Side-chain swaps in a minibinder against a DPANN sigma factor 54 domain protein

The target was an RNA polymerase sigma factor 54 DNA-binding domain-containing protein from the DPANN group, possibly just one domain of it. Its sequence was: MSGGNYSNEIFTTLQDRFNLNENQLKNYLQQTLNNLNKPFIPISIFSHKLTPLESIVKYLKEEKNLTFHEISKLLKRNEKNLWHTYSTAKNKFPHKFKISSNDLQIPLDIFSNKIPPMKTIVKYLREQKSLSYHDIGILLKKNERTIWTSYNRK

The starting design was a 68-residue minibinder: QSYTPPEKMSLRILQAMGEIIVKLLAEGKITDPKEREEAKAILRFMLANPNYMPKGFSRKEIEAVIAQ

Folding the sequences together gives this model.
């Protein structure tokens, strides 16, 4: 691959330093290379009095300096609706988010229009980060029963 | 022992390597004690040099894997 023979270089380095299975390394490499180019968002943006979508749009606009056109492409949502969402978020929470390197990171591409965003967040944290409902409640500043309902209710 | 990256290895390659190492350690795929310590040394380097930290993991997650 031109300019970025990353898979071969990473693969050789890991095999030289560790005695690892070639097929497992190939799977990890593919996942990792996909992650290098996709956006992640910190969990802490969801602990305020904003809807999940309001939190995401405000974060992308204010912390990543994206245009509404760029956000529209990332979220597959209409620009006009995003403008309104951002305006509402800014009125509800007119401060910049406080973000820590200790914040769990959520890949942006898990969000879709088919599943409510809070359920999506809880599902990711349960299934990919192996967190308890209690820990998720602490992170999102919501009680544990609300978290359980978000995950389990249809 | 401390870890120093090769001069030729780019930031993106180091981030990718770190992500793979976190997953391998968390899943118990690196079993040799010497290899485990080498893997942890790389992750300690990334905690000390946050630009190299893998995307998708918090400092707490990386610290937890090192503590195993």
């Amino acid at each position: 691959m031109s300019g970025g023979n990353y898979s071969n270089e990473i693969f050789t380095t890991l095999q030289d330093r560790f005695n690892l299975n070639e097929n497992q390394l190939k799977n990890y490499l593919q996942q990792t290379l996909n992650n290098l180019n996709k956006p992640f968002i910190p969990i802490s943006i969801f602990s305020h009095k904003l809807t999940p979508l309001e939190s995401i749009v405000k974060y992308l606009k204010e912390e990543k300096n994206l245009t509404f056109h760029e956000i529209s492409k990332l979220l597959k949502r209409n620009e006009k609706n995003l403008w309104h969402t951002y305006s509402t978020a800014k009125n509800k929470f007119p401060h910049k988010f406080k973000i820590s390197s200790n914040d769990l990171q959520i890949p942006l591409d898990i969000f879709s229009n088919k599943i409510p965003p809070m359920k999506t967040i809880v599902k990711y944290l349960r299934e990919q980060k192996s967190l308890s409902y209690h820990d998720i409640g602490i992170l999102l500043k919501k009680n544990e029963r609300t978290i359980w309902t978000s995950y389990n209710r249809k | 022992q401390s870890y120093t990256p090769p001069e030729k290895m780019s930031l993106r390659i180091l981030q990718a390597m770190g992500e793979i190492i976190v997953k391998l350690l968390a899943e118990g795929k690196i079993t040799d004690p010497k290899e485990r310590e080498e893997a942890k040394a790389i992750l300690r380097f990334m905690l000390a040099n946050p630009n190299y930290m893998p995307k998708g993991f918090s400092r707490k997650e990386i610290e937890a894997v090192i503590a195993q």

The target's site was largely helical. It included the aromatic Y6, F18 and Y28, the aliphatic I10, L14, L25 and L29, and the polar or charged R17, Q31, N35 and K129, with F40 and Q105 on strands. All structures here were computed, and each change in binding reflects how a prediction rated that variant's interface, with nothing measured. Every swap was made in the binder, on the best design so far.

The first step combined E27D in helix 1 with K60A in helix 3. The starting design had no reliable placement on the target, so the old contacts were unknown. The bottom line was essentially unaffected predicted binding, and neither swap was kept. In the variant, D27 lay against target Y28 and hydrogen-bonded to it, while A60 made no lasting contact.

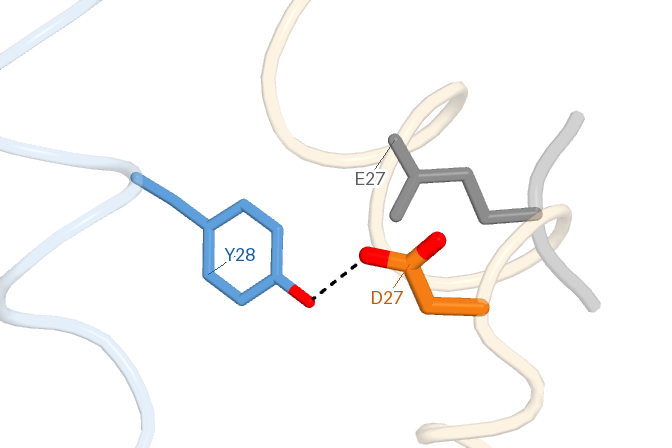
E27D beside target Y28, with the old side chain gray, the new one orange and target residues blue. These views use one predicted model apiece and draw its polar contacts as dashes; the discussion ignores those that don't recur across predictions.

Next came the loop swaps I30V and K55E, again with no known contacts beforehand. Judged against the starting design, they conferred about the same predicted binding and were dropped. The variant's placement was also uncertain, leaving nothing to interpret.

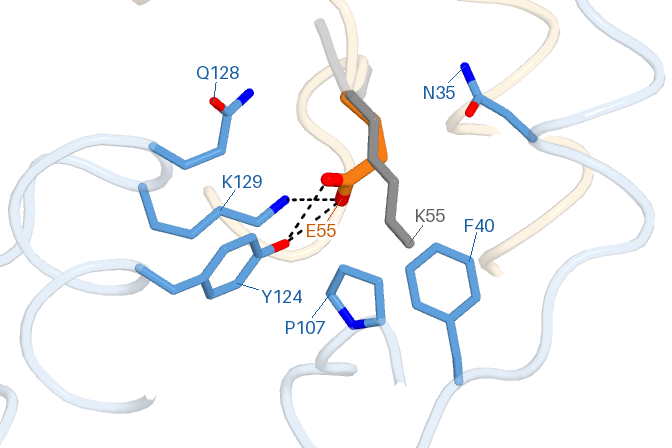
K55E near target N35, F40 and K129, with the old binder laid onto the new pose.

The third step made I20M in helix 1 of the still unplaced binder. This rendered it less sticky toward the target in the prediction, and it was discarded. No trustworthy contacts emerged to explain why.

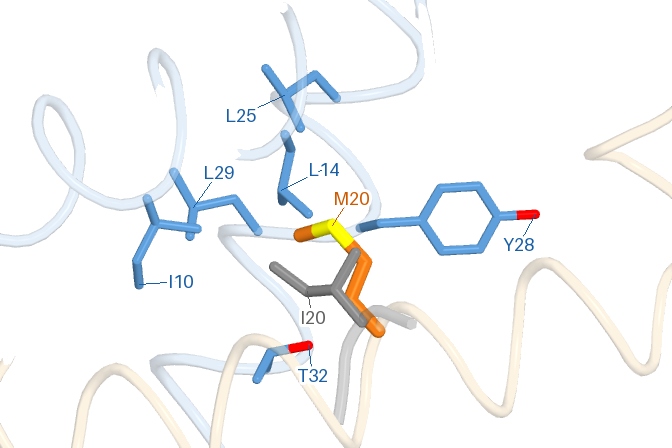
I20M among target L14, L25, Y28 and T32.

The fourth step paired E35Q in helix 2 with G56I in a loop, neither position having defined contacts. Predicted affinity improved, making this the best design so far. Q35 rested on target F18 and hydrogen-bonded to its backbone. I56 nestled against target N35 and F40, with its own backbone hydrogen-bonded to target K129. The amide supplied a donor that glutamate lacks, and isoleucine a nonpolar surface that glycine lacks, so either could have helped.

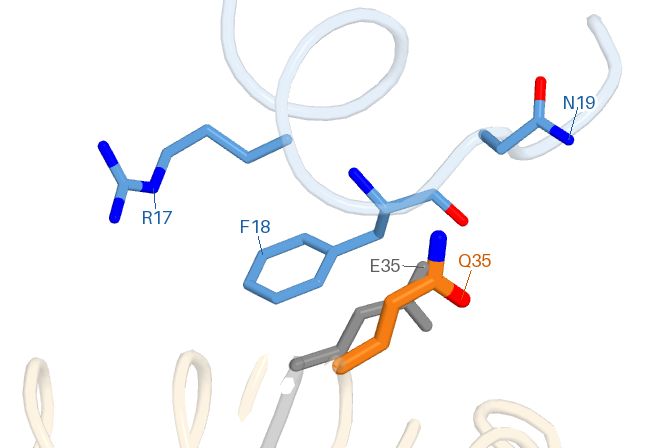
E35Q beside target R17, F18 and N19.

K23Y then replaced a helix 1 lysine that lay on target Y28 and hydrogen-bonded to target Q31. Under this swap, modelled binding was better, and it was carried forward. Y23 preserved those interactions and also pressed against target Q31, probably because a ring offers a broader, more rigid surface than lysine.

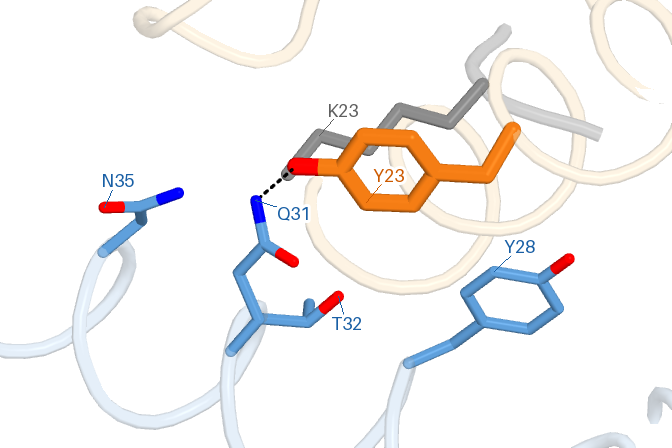
K23Y with target Y28, Q31, T32 and N35.

The sixth step combined I20M and I21L in helix 1. I20 had sat among target L14, Y28, L29 and T32, and I21 against target L14 and F18. Once both swaps were in, predicted affinity was far lower, and they were rejected. The binder could no longer be placed reliably. Both new residues were hydrophobic, which suggested a problem of shape.

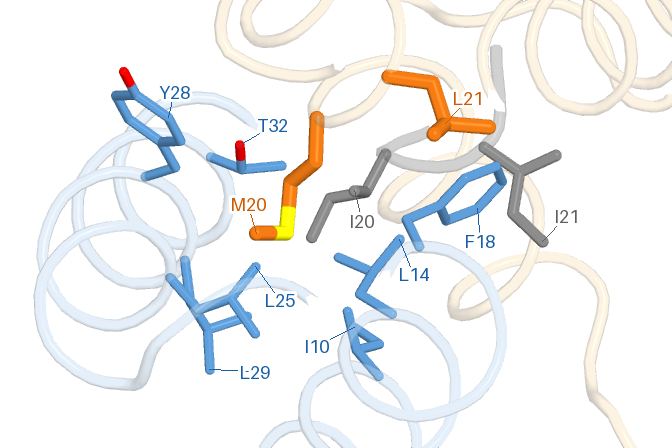
I20M and I21L among target L14, F18, Y28 and L29.

The loop swaps M53R and F57Y followed. M53 had no consistent partner, and F57 only grazed target K129. The net result was much poorer predicted binding, and neither stayed. The variant lacked a dependable pose, which the sparse original contacts did not explain.

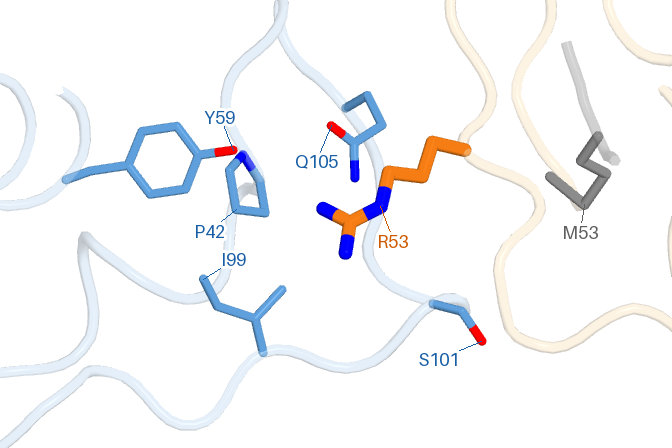
M53R near target P42, Y59, S101 and Q105, with the variant laid onto the earlier pose.

The eighth step made I20M alone, replacing the isoleucine among target L14, Y28, L29 and T32. Compared with the best design so far, it conferred greatly diminished predicted binding and was dropped. The pose again became uncertain, perhaps because flexible methionine held this patch less firmly in that sequence.

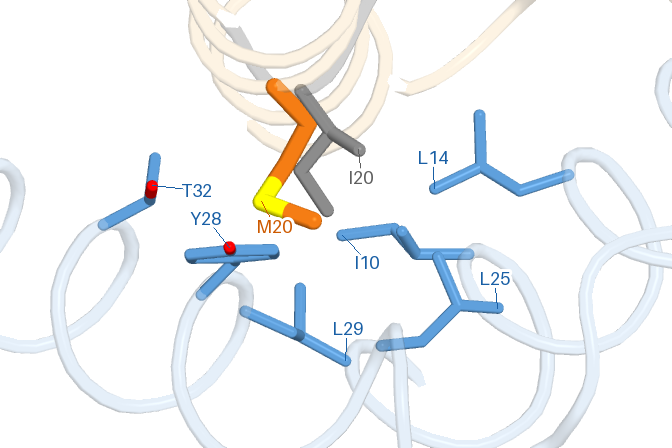
I20M with target I10, L14, Y28 and L29.

The ninth step joined I20M to E27D. I20 occupied that same patch, while E27 leaned on target Y28 and hydrogen-bonded to it. The pair made the binder far stickier in the prediction and became the best design so far. M20 retained the isoleucine's partners and reached target L25, while D27 kept both interactions with target Y28. Binder L24 also gained target L25, and binder K29 met target Y28. Only E27D separated this variant from the previous one, so the shorter acid may have seated the helix where methionine could fit. Whether D27 needed M20 in this background went untested.

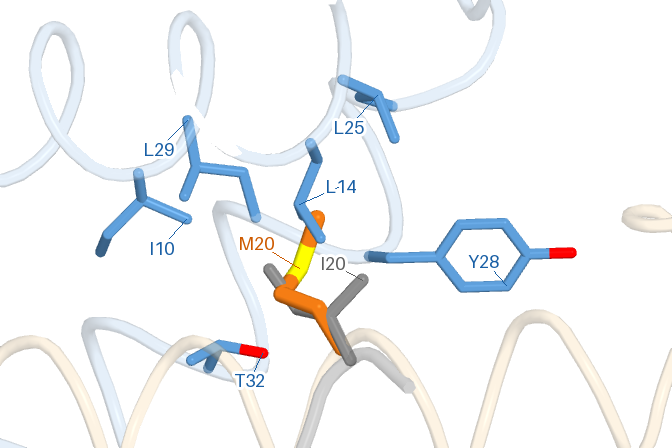
I20M surrounded by target L14, L25, Y28, L29 and T32.

Next were E38R in helix 2 and K55N in a loop. E38 had brushed target R17 and F18, while K55 lay on target F40 and Q105, near the similarly charged target K64. Predicted affinity was severely compromised, and both were discarded. No credible pose remained. Repulsion from target R17 or loss of the lysine's long chain could have contributed.

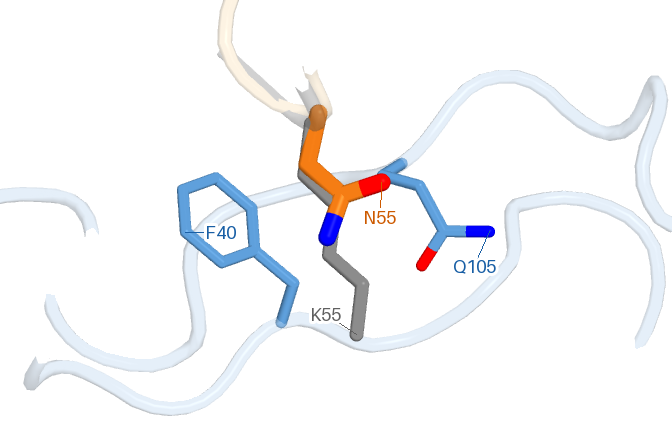
K55N by target F40 and Q105, with the variant laid onto the earlier pose.

F57Q changed the loop phenylalanine that skimmed target K129. With this swap, computed binding was far worse, so F57 stayed. The binder's position became unclear. So slight a contact hardly explained the loss, though the ring may have supported the binder's own loop.

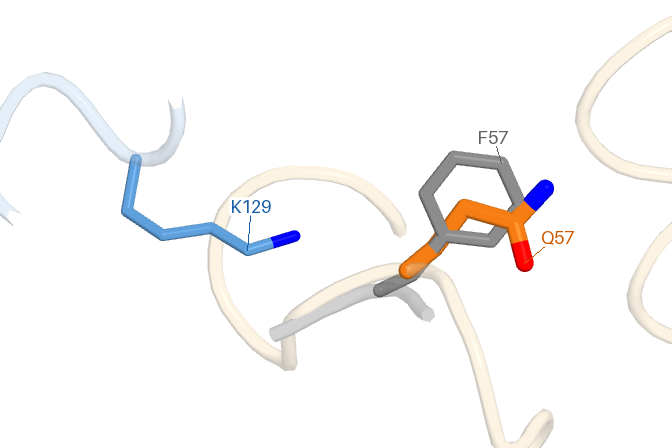
F57Q near target K129, with the variant laid onto the earlier pose.

K55L replaced the lysine lying on target F40 and Q105, near target K64. Once leucine was in place, expected affinity was far lower, and it was rejected. L55 touched only target F40. Binder N51, M53 and R59 found new contacts, but binder R12 lost its hydrogen bonds to target Y6 and N37, and binder P50 left target S101. That rearrangement apparently outweighed any relief of charge repulsion.

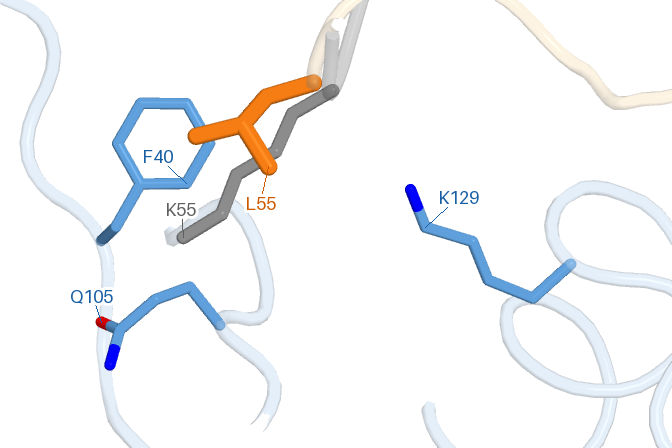
K55L near target F40, Q105 and K129, with the old binder laid onto the new pose.

The thirteenth step made E38R alone, where glutamate had lightly touched target R17 and F18. The upshot was much poorer predicted binding, and E38 stayed. The variant had no secure placement, plausibly because arginine put a positive charge beside target R17. This swap could therefore have accounted for the earlier loss without K55N.

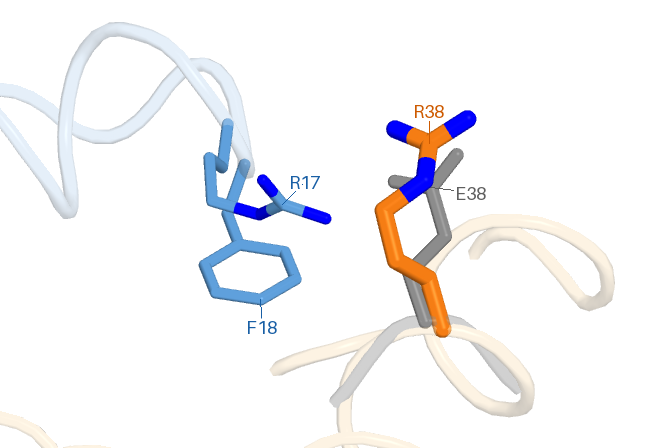
E38R by target R17 and F18, with the variant laid onto the earlier pose.

I30F and K60N came next. Loop residue I30 had rested on target F18, while K60 had no regular partner. Set against the best design so far, the pair conferred little change in predicted binding and was not adopted. F30 reached target L20 as well as F18, but binder L24 lost target L20 and binder K29 lost target Y28. Gains and losses may have cancelled.

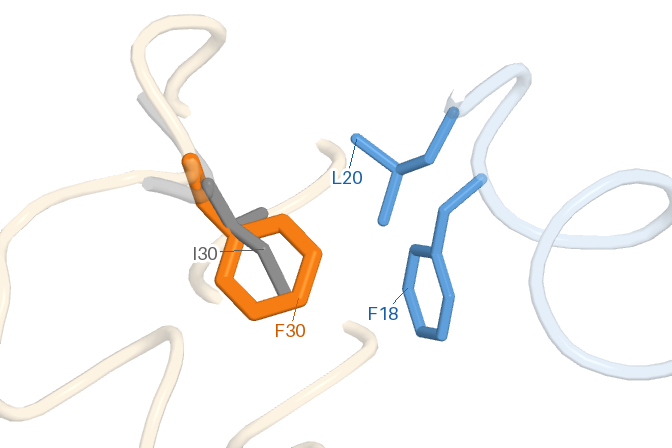
I30F beside target F18 and L20.

The fifteenth step combined I13L and I56S. In helix 1, I13 had contacted target Y6, E9 and I10, while the I56 side chain met target N35 and F40. The swaps left the binder less sticky in the model and were dropped. L13 kept the same partners, whereas S56 retained only the backbone hydrogen bond to target K129. Lost loop packing was a likely cause, though it was not isolated.

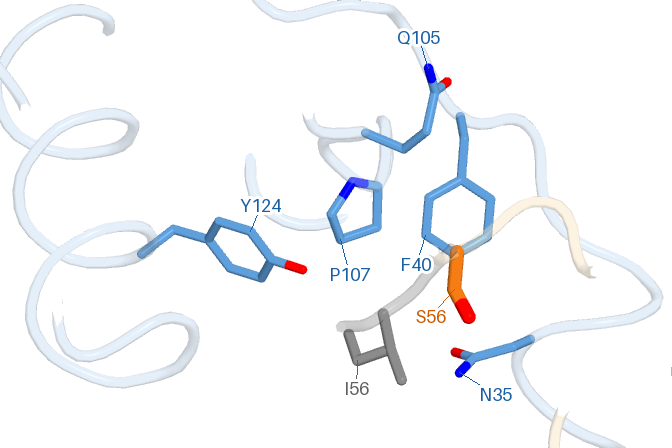
I56S near target N35, F40 and Q105.

E19I and Y23Q then altered helix 1. E19 had touched target T32 and N35, hydrogen-bonding to the latter, and Y23 had covered target Y28 and Q31. Predicted affinity was compromised, and neither was kept. I19 added target L36 but could not make that hydrogen bond. Q23 stayed on target Y28 and bonded to target T32, but left target Q31. Either loss might have mattered.

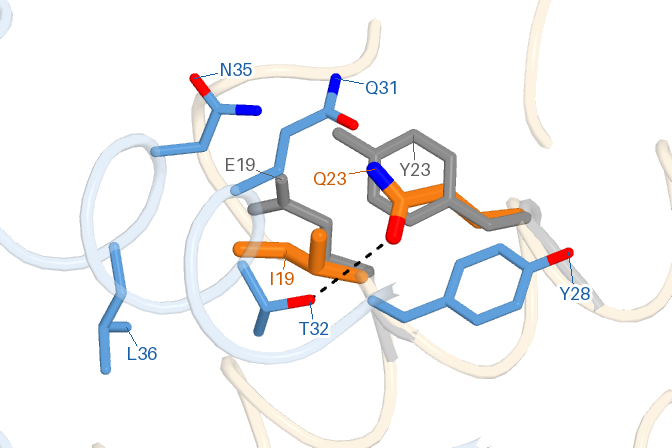
E19I and Y23Q with target Y28, Q31, T32, N35 and L36.

The next step paired I42L with K60Y. I42 in helix 2 had leaned on target R17, and K60 had no stable contact. Under these swaps, modelled binding was worse, so both were dropped. Neither new residue held the target steadily, although binder Q35 gained a hydrogen bond to the backbone of target R17. Leucine's different branching may have cost useful packing.

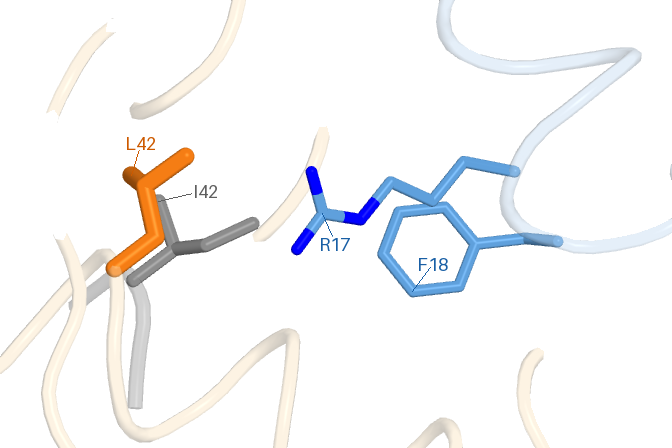
I42L near target R17 and F18.

M17L and A39E followed. M17 in helix 1 had lain on target T13 and L14, and A39 in helix 2 on target F18. With both in the sequence, predicted affinity was lower, and they were discarded. L17 now met target L14, R17 and F18, and E39 added a salt bridge to target R17. However, binder Y3 left that arginine, and binder R12 lost hydrogen bonds to target Y6 and the target L36 backbone. The salt bridge apparently did not repay these shifts.

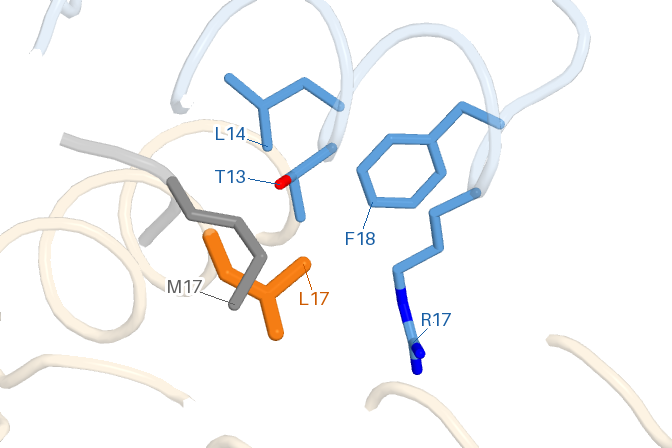
M17L among target T13, L14, R17 and F18.

The nineteenth step combined L24F and I56V. L24 in helix 1 had touched target L20, L25 and Y28, and I56 had rested on target N35 and F40. The bottom line was poorer predicted binding, and neither was kept. F24 added target L14, but V56 held only the backbone bond to target K129, and binder R12 lost its bond to target Y6. As with serine, a smaller residue at binder position 56 lost its packing, though the bulkier F24 could also have been responsible.

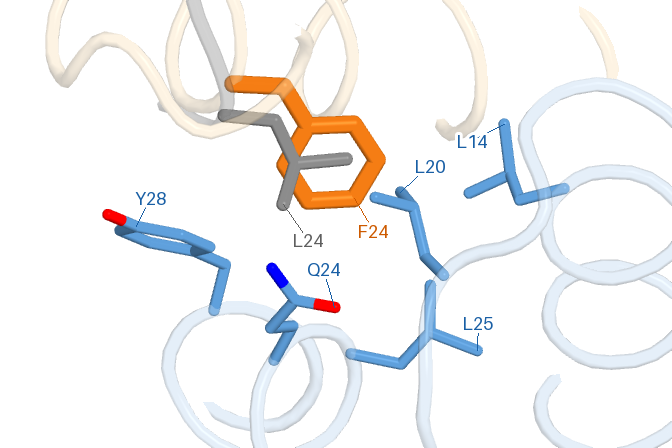
L24F among target L14, L20, L25 and Y28.

The best design overall came from the ninth step and was predicted to bind far better than the start, with a confidently modelled interface. It carried I20M, K23Y, E27D, E35Q and G56I: QSYTPPEKMSLRILQAMGEMIVYLLADGKITDPKQREEAKAILRFMLANPNYMPKIFSRKEIEAVIAQ

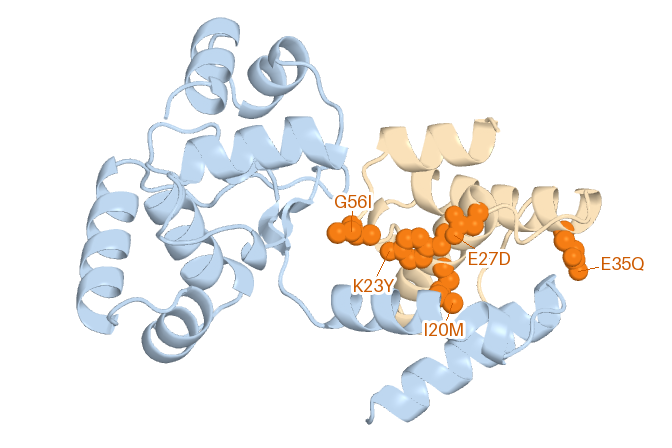
The final complex, with the target pale blue, the binder pale orange and side chains that differ from the start as orange spheres.

The predictions favored a binder whose first helix laid a hydrophobic face, made of I13, M17, M20, I21 and L24, across target I10, L14, F18, L25 and Y28. Around target Y28, they preferred tyrosine to lysine at binder position 23, and rewarded methionine at 20 only alongside the short acid D27. Polar residues lined that face, with binder R12 hydrogen-bonding to target Y6 and N37, and binder E19 to target N35.

Beyond that helix, the favored design set a neutral amide at binder position 35 against target F18, and isoleucine at 56 against target N35 and F40, a benefit seen only as a pair. It also kept binder K55 and F57. The clearest things to avoid in the binder were arginine at 38 beside target R17, leucine at 55, glutamine at 57, and M20 without D27. Smaller residues at 56 also looked unfavorable, though they were tried only alongside other swaps.